The binder covers a surface of thiopurine S-methyltransferase made mostly of loops, where leucines, alanines and prolines lie among exposed backbone groups and charged side chains. All structures and binding effects here come from computation, not measurement.

Target: MEPAFWQQRWADNQIGFHQAQVNPYLQTYWPQLQLAPGSRVLVPLCGKSLDLAWLAGQGHRVLGVELSRRAVEDFFREHGLEAEVRQQGAFEVWRSGDVQLWCGDFFALRAEDVADCVGLYDRAAVIALPVQMRARYMQLLSGLLPANCRGLVVTLEYDQSLLAGPPFSVRDEELRQGFAGWQVEQLEAVDVIEDSPKFVQAGASSLLERVYQVSR

Starting minibinder, 66 residues: MFDLEELFEEDGLDDFSEDQLLLFAAQYWVDYWFNNGDDDDDDGDSYQEEFEEFSSELFEEWRRRQ

Predicted starting complex, target first:
């Protein structure tokens, strides 16, 4: 499927949904990964994110993993797509063109399921997980993803004693430990506390978004 | 307000393990926070109190169905 089809879909979605937009860090930093057109990209805990369609518009084959069947159904319905649905192991796989959403438990993925995923996009995934679960998550990513995988990871950091989460605070040291064996480069760190009234209300004086490039 | 019966029926939460239910609850709440663009104006409750109420009700209903 041609990238222009997905770029047009992305533009139409922005008009039709109001209030939703593709993540600005994704748009800014994804090209720096220099992943070839046709590269398969894993998007864990993807929900019905517009970032899925954006990545397809960049020419990628997108593999999103999402536990909520409703979110998977909503993605295809809201994009006006008909999906082919089939069972594959522990997953119900919904496919339309270059997008597949694997409906099921991320922790049931096997290496053969993602053996060709040379791209990773983690936004709203690692920060959604309680501390023990996200340690298992990052360990699983390392066990699943191939050598030469490159990815973009977006985290939040704040004083965890002020809010229990979710979203959870993921410190720089924790991310680097979870991606031990990868090269981890922080691309940007932005304090977004002024745009975060719920965190201000809890007494937070900073809410740091970090953007990482990870590669192995 | 969350419709617990609808969540259980549409996502099949009866069949989830406790860890899967935790994952679902956390993901649901983060998606709510990131993707709704929000409505923050109407409530007096803190964000954390709202999550804890949601989570508690979800797990109590799940335990009842076991």
């Amino acid at each position: 499927m041609e990238p222009a089809f997905w770029q047009q879909r992305w533009a139409d979605n922005q008009i039709g949904f109001h209030q939703a937009q593709v993540n600005p860090y994704l748009q800014t930093y994804w090209p720096q990964l220099q992943l070839a057109p046709g590269s398969r990209v894993l998007v864990p805990l993807c929900g019905k994110s517009l970032d899925l369609a954006w990545l397809a518009g960049q020419g990628h084959r997108v593999l999103g993993v999402e536990l909520s069947r409703r979110a998977v159904e909503d993605f295809f319905r809201e994009h006006g797509l008909e999906a082919e649905v089939r069972q594959q192991g522990a997953f119900e796989v919904w496919r339309s063109g270059d997008v597949q959403l694997w409906c099921g438990d991320f922790f049931a993925l096997r290496a053969e399921d993602v053996a060709d995923c040379v791209g990773l996009y983690d936004r709203a995934a690692v920060i959604a997980l309680p501390v023990q679960m996200r340690a298992r998550y990052m360990q699983l990513l390392s066990g699943l993803l191939p050598a030469n995988c490159r990815g973009l990871v977006v985290t939040l950091e704040y004083d965890q004693s002020l809010l229990a989460g979710p979203p959870f605070s993921v410190r720089d040291e924790e991310l680097r430990q979870g991606f031990a064996g990868w090269q981890v480069e922080q691309l940007e760190a932005v304090d977004v506390i002024e745009d975060s009234p719920k965190f201000v209300q809890a007494g937070a004086s900073s809410l740091l978004e970090r953007v990482y490039q990870v590669s192995r | 307000m969350f419709d617990l019966e609808e969540l259980f029926e549409e996502d099949g939460l009866d069949d989830f393990s406790e860890d899967q239910l935790l994952l679902f609850a956390a993901q649901y709440w983060v998606d709510y926070w990131f993707n709704n663009g929000d409505d923050d104006d109407d409530d007096g409750d803190s964000y954390q109190e709202e999550f804890e109420e949601f989570s508690s009700e979800l797990f109590e209903e799940w335990r009842r169905r076991q």

The binder's first helix meets target Ser68 to Arg70, its second runs from target Asp105 past Leu45 to Pro167, and its third lies along the target's Leu163 to Pro167 loop. Each variant is compared with the parent sequence, the best design at that point.

## Variant 1

Against the target, p.Ala26Asn + p.Trp29Met + p.Trp33Tyr + p.Asp38Ser makes for a better predicted binder. In helix 2, Asn26 stays against target Pro166 and adds a hydrogen bond to the Ala128 backbone, which alanine's side chain cannot make. Met29 only grazes target Pro166, Tyr33 keeps target Pro167 and Phe199 but loses Leu156, and loop residue Ser38 brushes the surface. The new bond may outweigh the lost packing, though no replacement is isolated. All four carry forward.

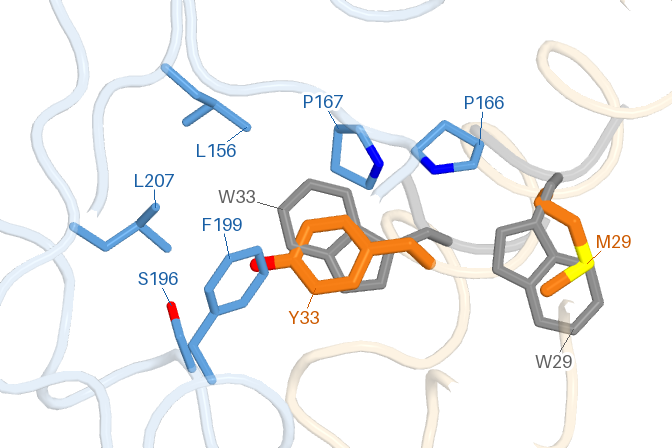
Binder p.Trp33Tyr + p.Trp29Met near target Pro166, Pro167 and Phe199, with old side chains gray, new ones orange and target residues blue. Throughout, dashed lines are the polar contacts of just the one model drawn; the description keeps to bonds found in a majority of the models.

## Variant 2

p.Asp11Asn + p.Gln27Lys + p.Ser46Thr — predicted call: better. Binder Asn11 preserves the hydrogen bonds to target Ser68 and the Arg69 and Arg70 backbone. Lys27 trades a bond to target Glu66 for one to the Ala124 backbone while still bonding Leu45; its amine plausibly suits these carbonyls. Loop residue Thr46 gains packing against target Gln201. All three join the parent sequence.

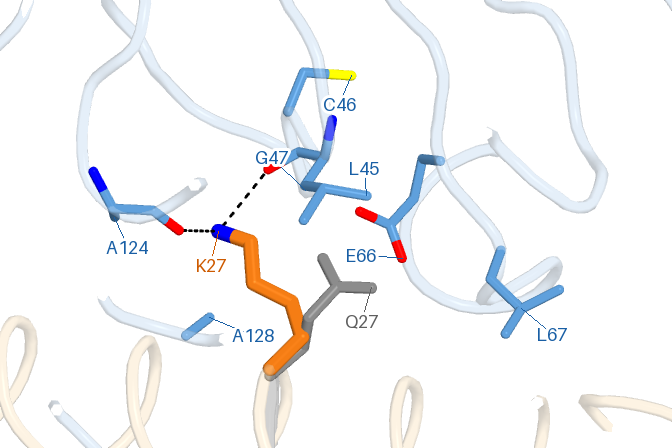
Binder p.Gln27Lys among target Leu45, Glu66 and Ala124.

## Variant 3

Applied to this binder, p.Thr46Asp + p.Tyr47Phe + p.Gln48Glu is predicted to be highly detrimental to binding. All three positions lose their steady contacts, including helix 3's hydrogen bonds to the target backbone from Ala164 to Pro166. Phenylalanine and glutamate lack side-chain donors, a likely cause. The parent sequence stays.

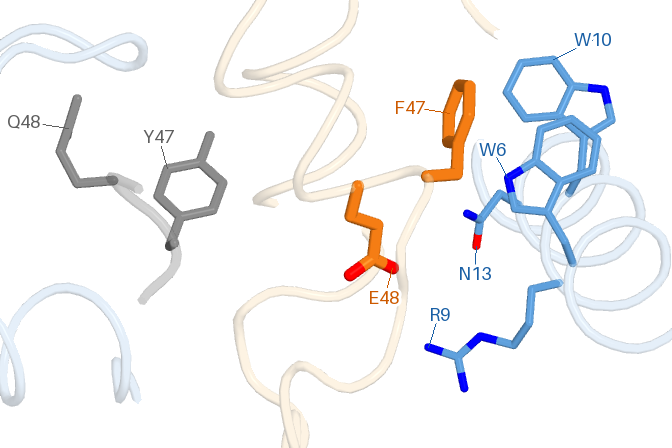
Binder p.Tyr47Phe + p.Gln48Glu, with the old binder overlaid on the new pose, near target Trp6, Arg9 and Trp10.

## Variant 4

Once p.Asn11His + p.Asp19Arg + p.Tyr33Arg + p.Asp39Phe is made, the binder is expected to grip more loosely than the parent sequence. His11 drops the bonds to the target backbone, Arg33 gives up tyrosine's packing, and Phe39 forfeits the salt bridge to target Lys198. New contacts, including a bridge from Arg19 to target Asp105, apparently fail to compensate. None is kept.

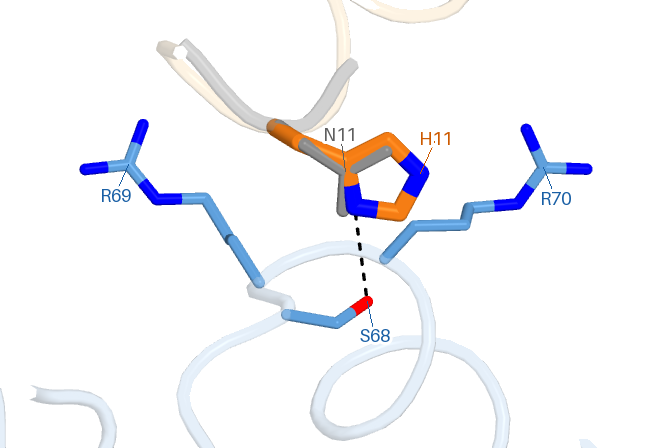
Binder p.Asn11His beside target Ser68, Arg69 and Arg70.

## Variant 5

Against the target, p.Phe34Leu + p.Gly37Asp + p.Asp45Leu + p.Phe51Tyr leaves predicted binding essentially unchanged. The smaller Leu34 keeps target Ala124 but loses Arg123 and Ile127, while Tyr51 rests on target Pro166 as phenylalanine does. Binder loop positions 37 and 45 lose only glancing contacts. The parent sequence stands.

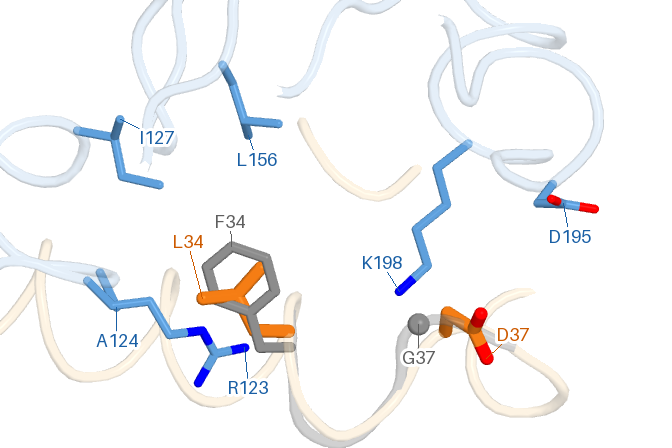
Binder p.Phe34Leu + p.Gly37Asp near target Arg123, Ala124, Ile127 and Asp195.

## Variant 6

p.Phe16Tyr + p.Gln20Phe + p.Phe34Leu + p.Phe51Ala — predicted call: far worse. The binder cannot be placed reliably, so its new contacts are unknown. Phe20 cannot reproduce glutamine's hydrogen bond to target Asp105, and Ala51 has no ring to cover target Pro166; either might contribute. The variant is dropped.

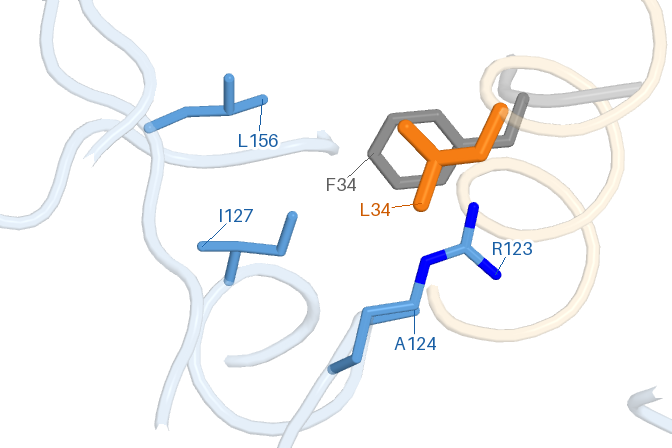
Binder p.Phe34Leu with target Arg123, Ala124 and Ile127.

## Variant 7

Applied to this binder, p.Phe16Leu + p.Gln20Glu + p.Lys27Gln + p.Thr46Asp is predicted to harm binding greatly. Leu16 still meets target Leu67, but Glu20 puts a negative charge beside target Asp105. Gln27 exchanges the target Ala124 bond for Glu66, Asp46 leaves target Gln201, and the binder shifts. Repulsion probably compounds these losses, and nothing carries forward.

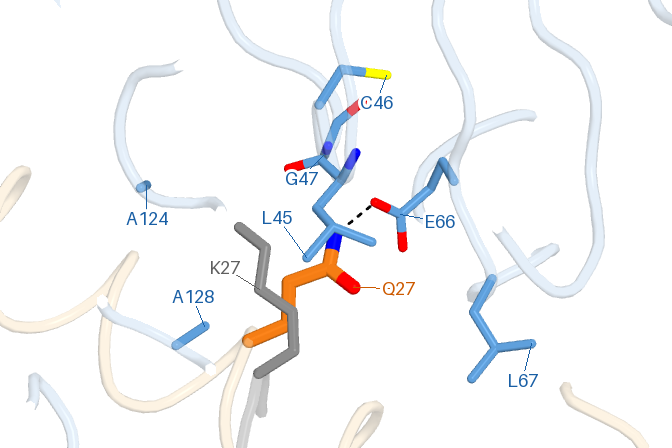
Binder p.Lys27Gln among target Leu45, Glu66 and Ala124.

## Variant 8

With p.Glu5Lys + p.Asp39Glu + p.Tyr47Trp + p.Phe51Tyr, the modelled grip is far looser than the parent sequence's. The binder moves, Glu39 loses the bridge to target Lys198, and Trp47 retains Lys198 but not Pro166 or Pro167. Tyr51 stays on target Pro166. Position 5, in helix 1, has no steady contact before or after. The set is discarded.

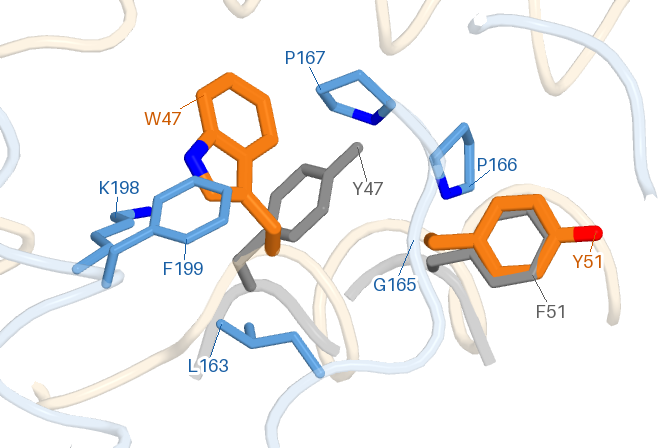
Binder p.Tyr47Trp + p.Phe51Tyr near target Pro166, Pro167 and Lys198.

## Variant 9

Against the target, p.Glu6Trp + p.Asn11Asp + p.Phe16Tyr + p.Phe51Tyr makes for a much worse predicted binder. In a shifted pose, binder Trp6 lies against target Trp10 and Arg70, and Asp11 swaps its hydrogen bonds for a salt bridge to target Arg70. Both tyrosines keep the old packing. Aspartate makes those hydrogen bonds in the starting design, so the shift may matter more than its chemistry. The parent sequence remains.

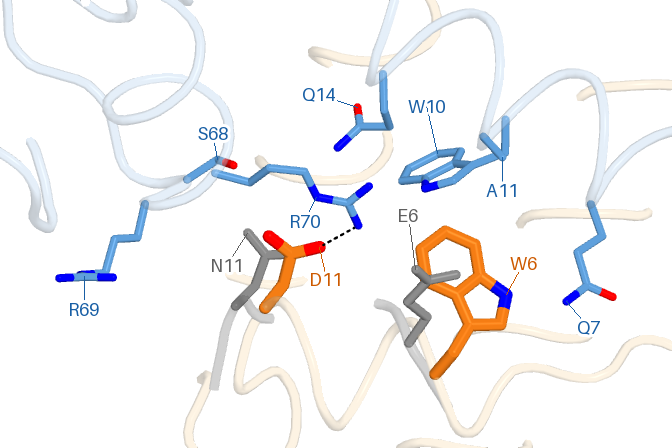
Binder p.Asn11Asp + p.Glu6Trp near target Trp10, Ser68 and Arg70.

## Variant 10

p.Leu21Val + p.Tyr33Trp + p.Phe34Leu + p.Tyr47Trp — predicted call: no real difference. Trp47 keeps tyrosine's packing and its bond to the target Pro166 backbone, presumably because indole also offers a ring and a donor. Trp33 reaches target Leu156, Leu34 retains only target Arg123, and binder position 21 stays off the interface. None is adopted.

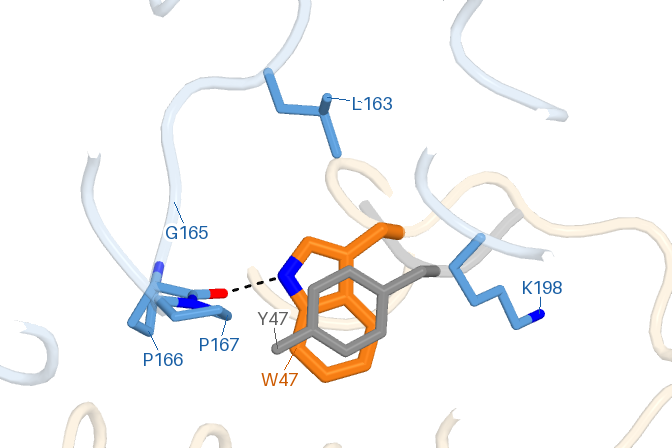
Binder p.Tyr47Trp beside target Leu163, Pro166 and Lys198.

## Variant 11

Applied to this binder, p.Asp39Glu + p.Tyr47Trp + p.Phe51Tyr is predicted to be about neutral. Glu39 loses the bridge to target Lys198, but Trp47 bonds to target Pro166 and Tyr51 still covers it. Variant 8 differs only by p.Glu5Lys, implicating that charge reversal in this background, although no direct contact explains it. The parent sequence is retained.

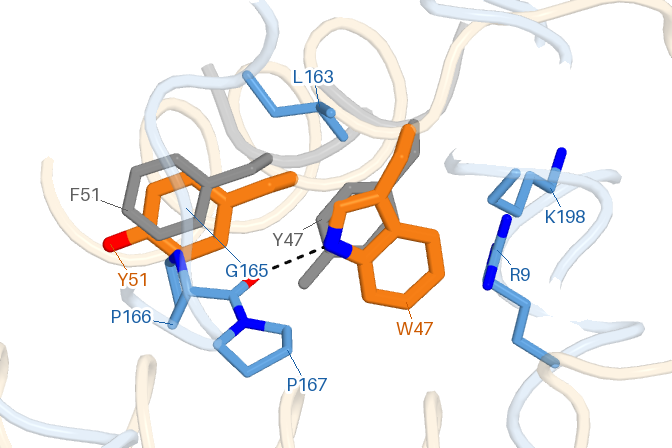
Binder p.Tyr47Trp + p.Phe51Tyr with target Leu163, Pro166 and Lys198.

## Variant 12

Once p.Glu10His + p.Phe16Met + p.Leu22Met + p.Thr46Leu is made, the binder is expected to hold less tightly than the parent sequence. His10 replaces a salt bridge to target Arg70 with a hydrogen bond to Glu73. Met16 keeps target Leu67, Met22 moves from target Pro130 to Met133, and Leu46 loses target Gln201. The lost bridge and loop contact are plausible causes. The variant is set aside.

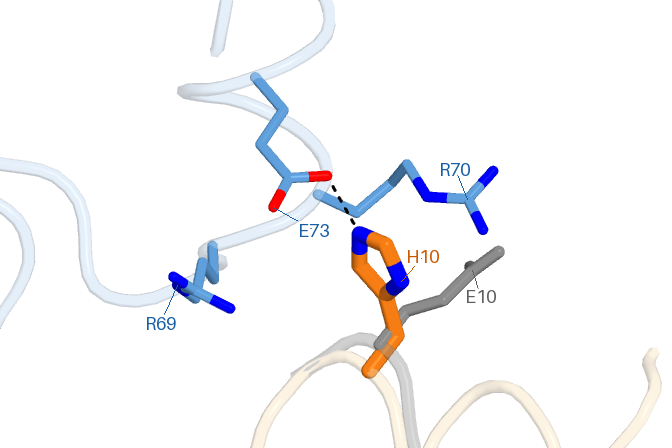
Binder p.Glu10His near target Arg69, Arg70 and Glu73.

## Variant 13

Against the target, p.Tyr33Trp + p.Asp39Glu + p.Tyr47Trp gives about the same computed binding. Trp33 adds target Leu156 and Leu207, Trp47 adds target Leu163 and keeps its backbone bond, and Glu39 again loses target Lys198. Larger rings bring no evident net gain here and are not kept.

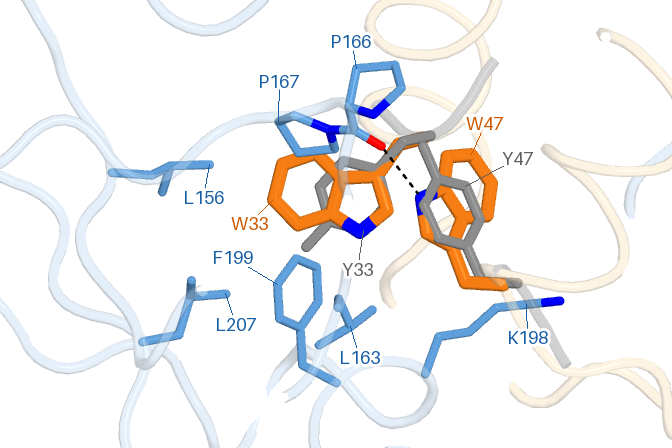
Binder p.Tyr33Trp + p.Tyr47Trp among target Leu156, Leu163, Pro167 and Leu207.

## Variant 14

p.Asp19Met + p.Met29Arg + p.Asp31Thr — predicted call: far worse. In the parent sequence these helix 2 positions only skim target Met133, Pro166 and Gly47, respectively. The variant has no dependable pose, so contacts do not explain the drop. It goes no further.

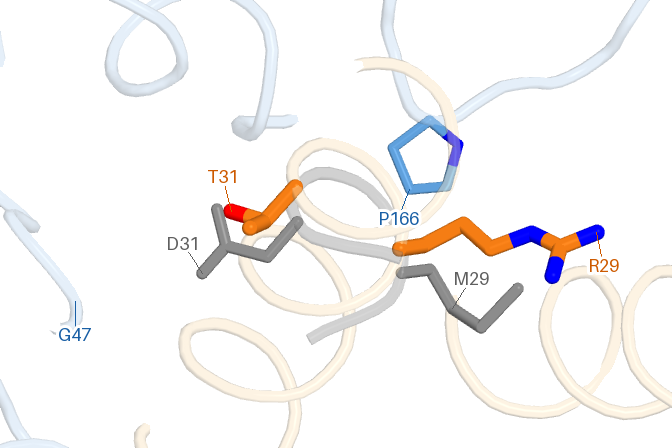
Binder p.Met29Arg + p.Asp31Thr with target Gly47 and Pro166.

## Variant 15

Applied to this binder, p.Glu6Asp + p.Phe24Leu + p.Asp31Thr is predicted to be detrimental to binding. Asp6 loses a faint contact, Leu24 adds target Trp10 to Ser68, and Thr31 reaches target Gly16 and Phe17. The binder shifts, and its Asn11 loses the bonds to the target Arg69 and Arg70 backbone, perhaps outweighing the new packing. The parent sequence stays.

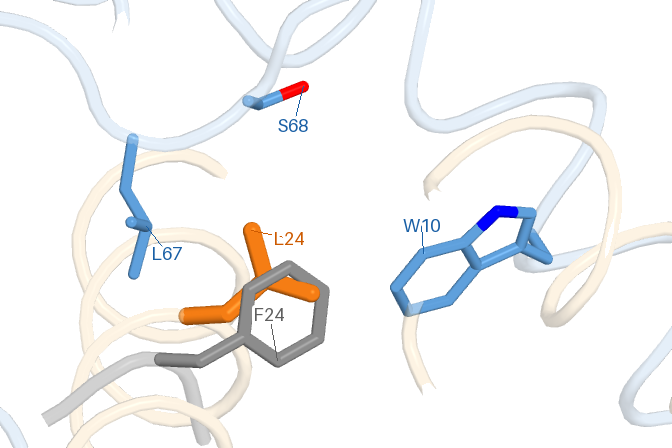
Binder p.Phe24Leu near target Trp10, Leu67 and Ser68.

## What the predictions favor

The best design is variant 2, which includes variant 1's replacements and is predicted to bind far better than the start, with a confidently modelled interface.

Final sequence: MFDLEELFEENGLDDFSEDQLLLFANKYMVDYYFNNGSDDDDDGDTYQEEFEEFSSELFEEWRRRQ

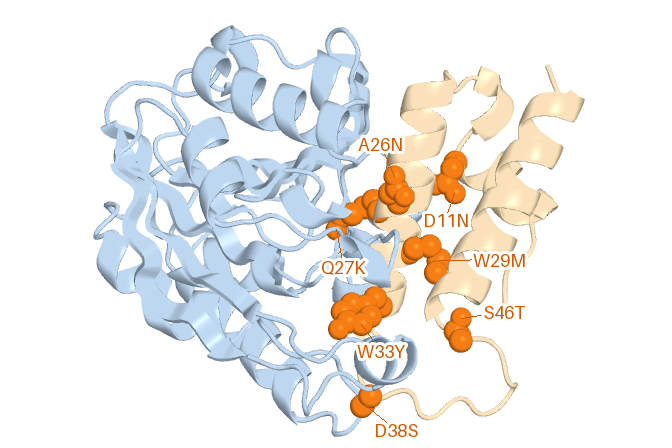
The whole final complex, target pale blue and binder pale orange, with side chains that differ from the start as orange spheres.

Because replacements come in groups, preferences at single positions are inferences. The predictions chiefly favor binder side chains that donate hydrogen bonds to the target backbone: Asn11 to target Arg69 and Arg70, Lys27 to target Leu45 and Ala124, Gln48 to target Ala164 and Gly165, and tyrosine or tryptophan at 47 to target Pro166.

Around these, binder Phe16, Leu23, Val30 and aromatic rings at 33 and 51 cover nonpolar patches, with Asn26 also against target Pro166. Binder Glu10 pairs with target Arg70, neutral Gln20 with target Asp105, and Thr46 with target Gln201. Leucine at binder position 34 and loss of the Asp39 salt bridge can be tolerated.

The predictions disfavor stripping donors from binder positions 47 and 48, placing an acid beside target Asp105, and gaining peripheral packing at the expense of backbone bonds. Lysine at binder position 5 is also best avoided, although it makes no steady contact.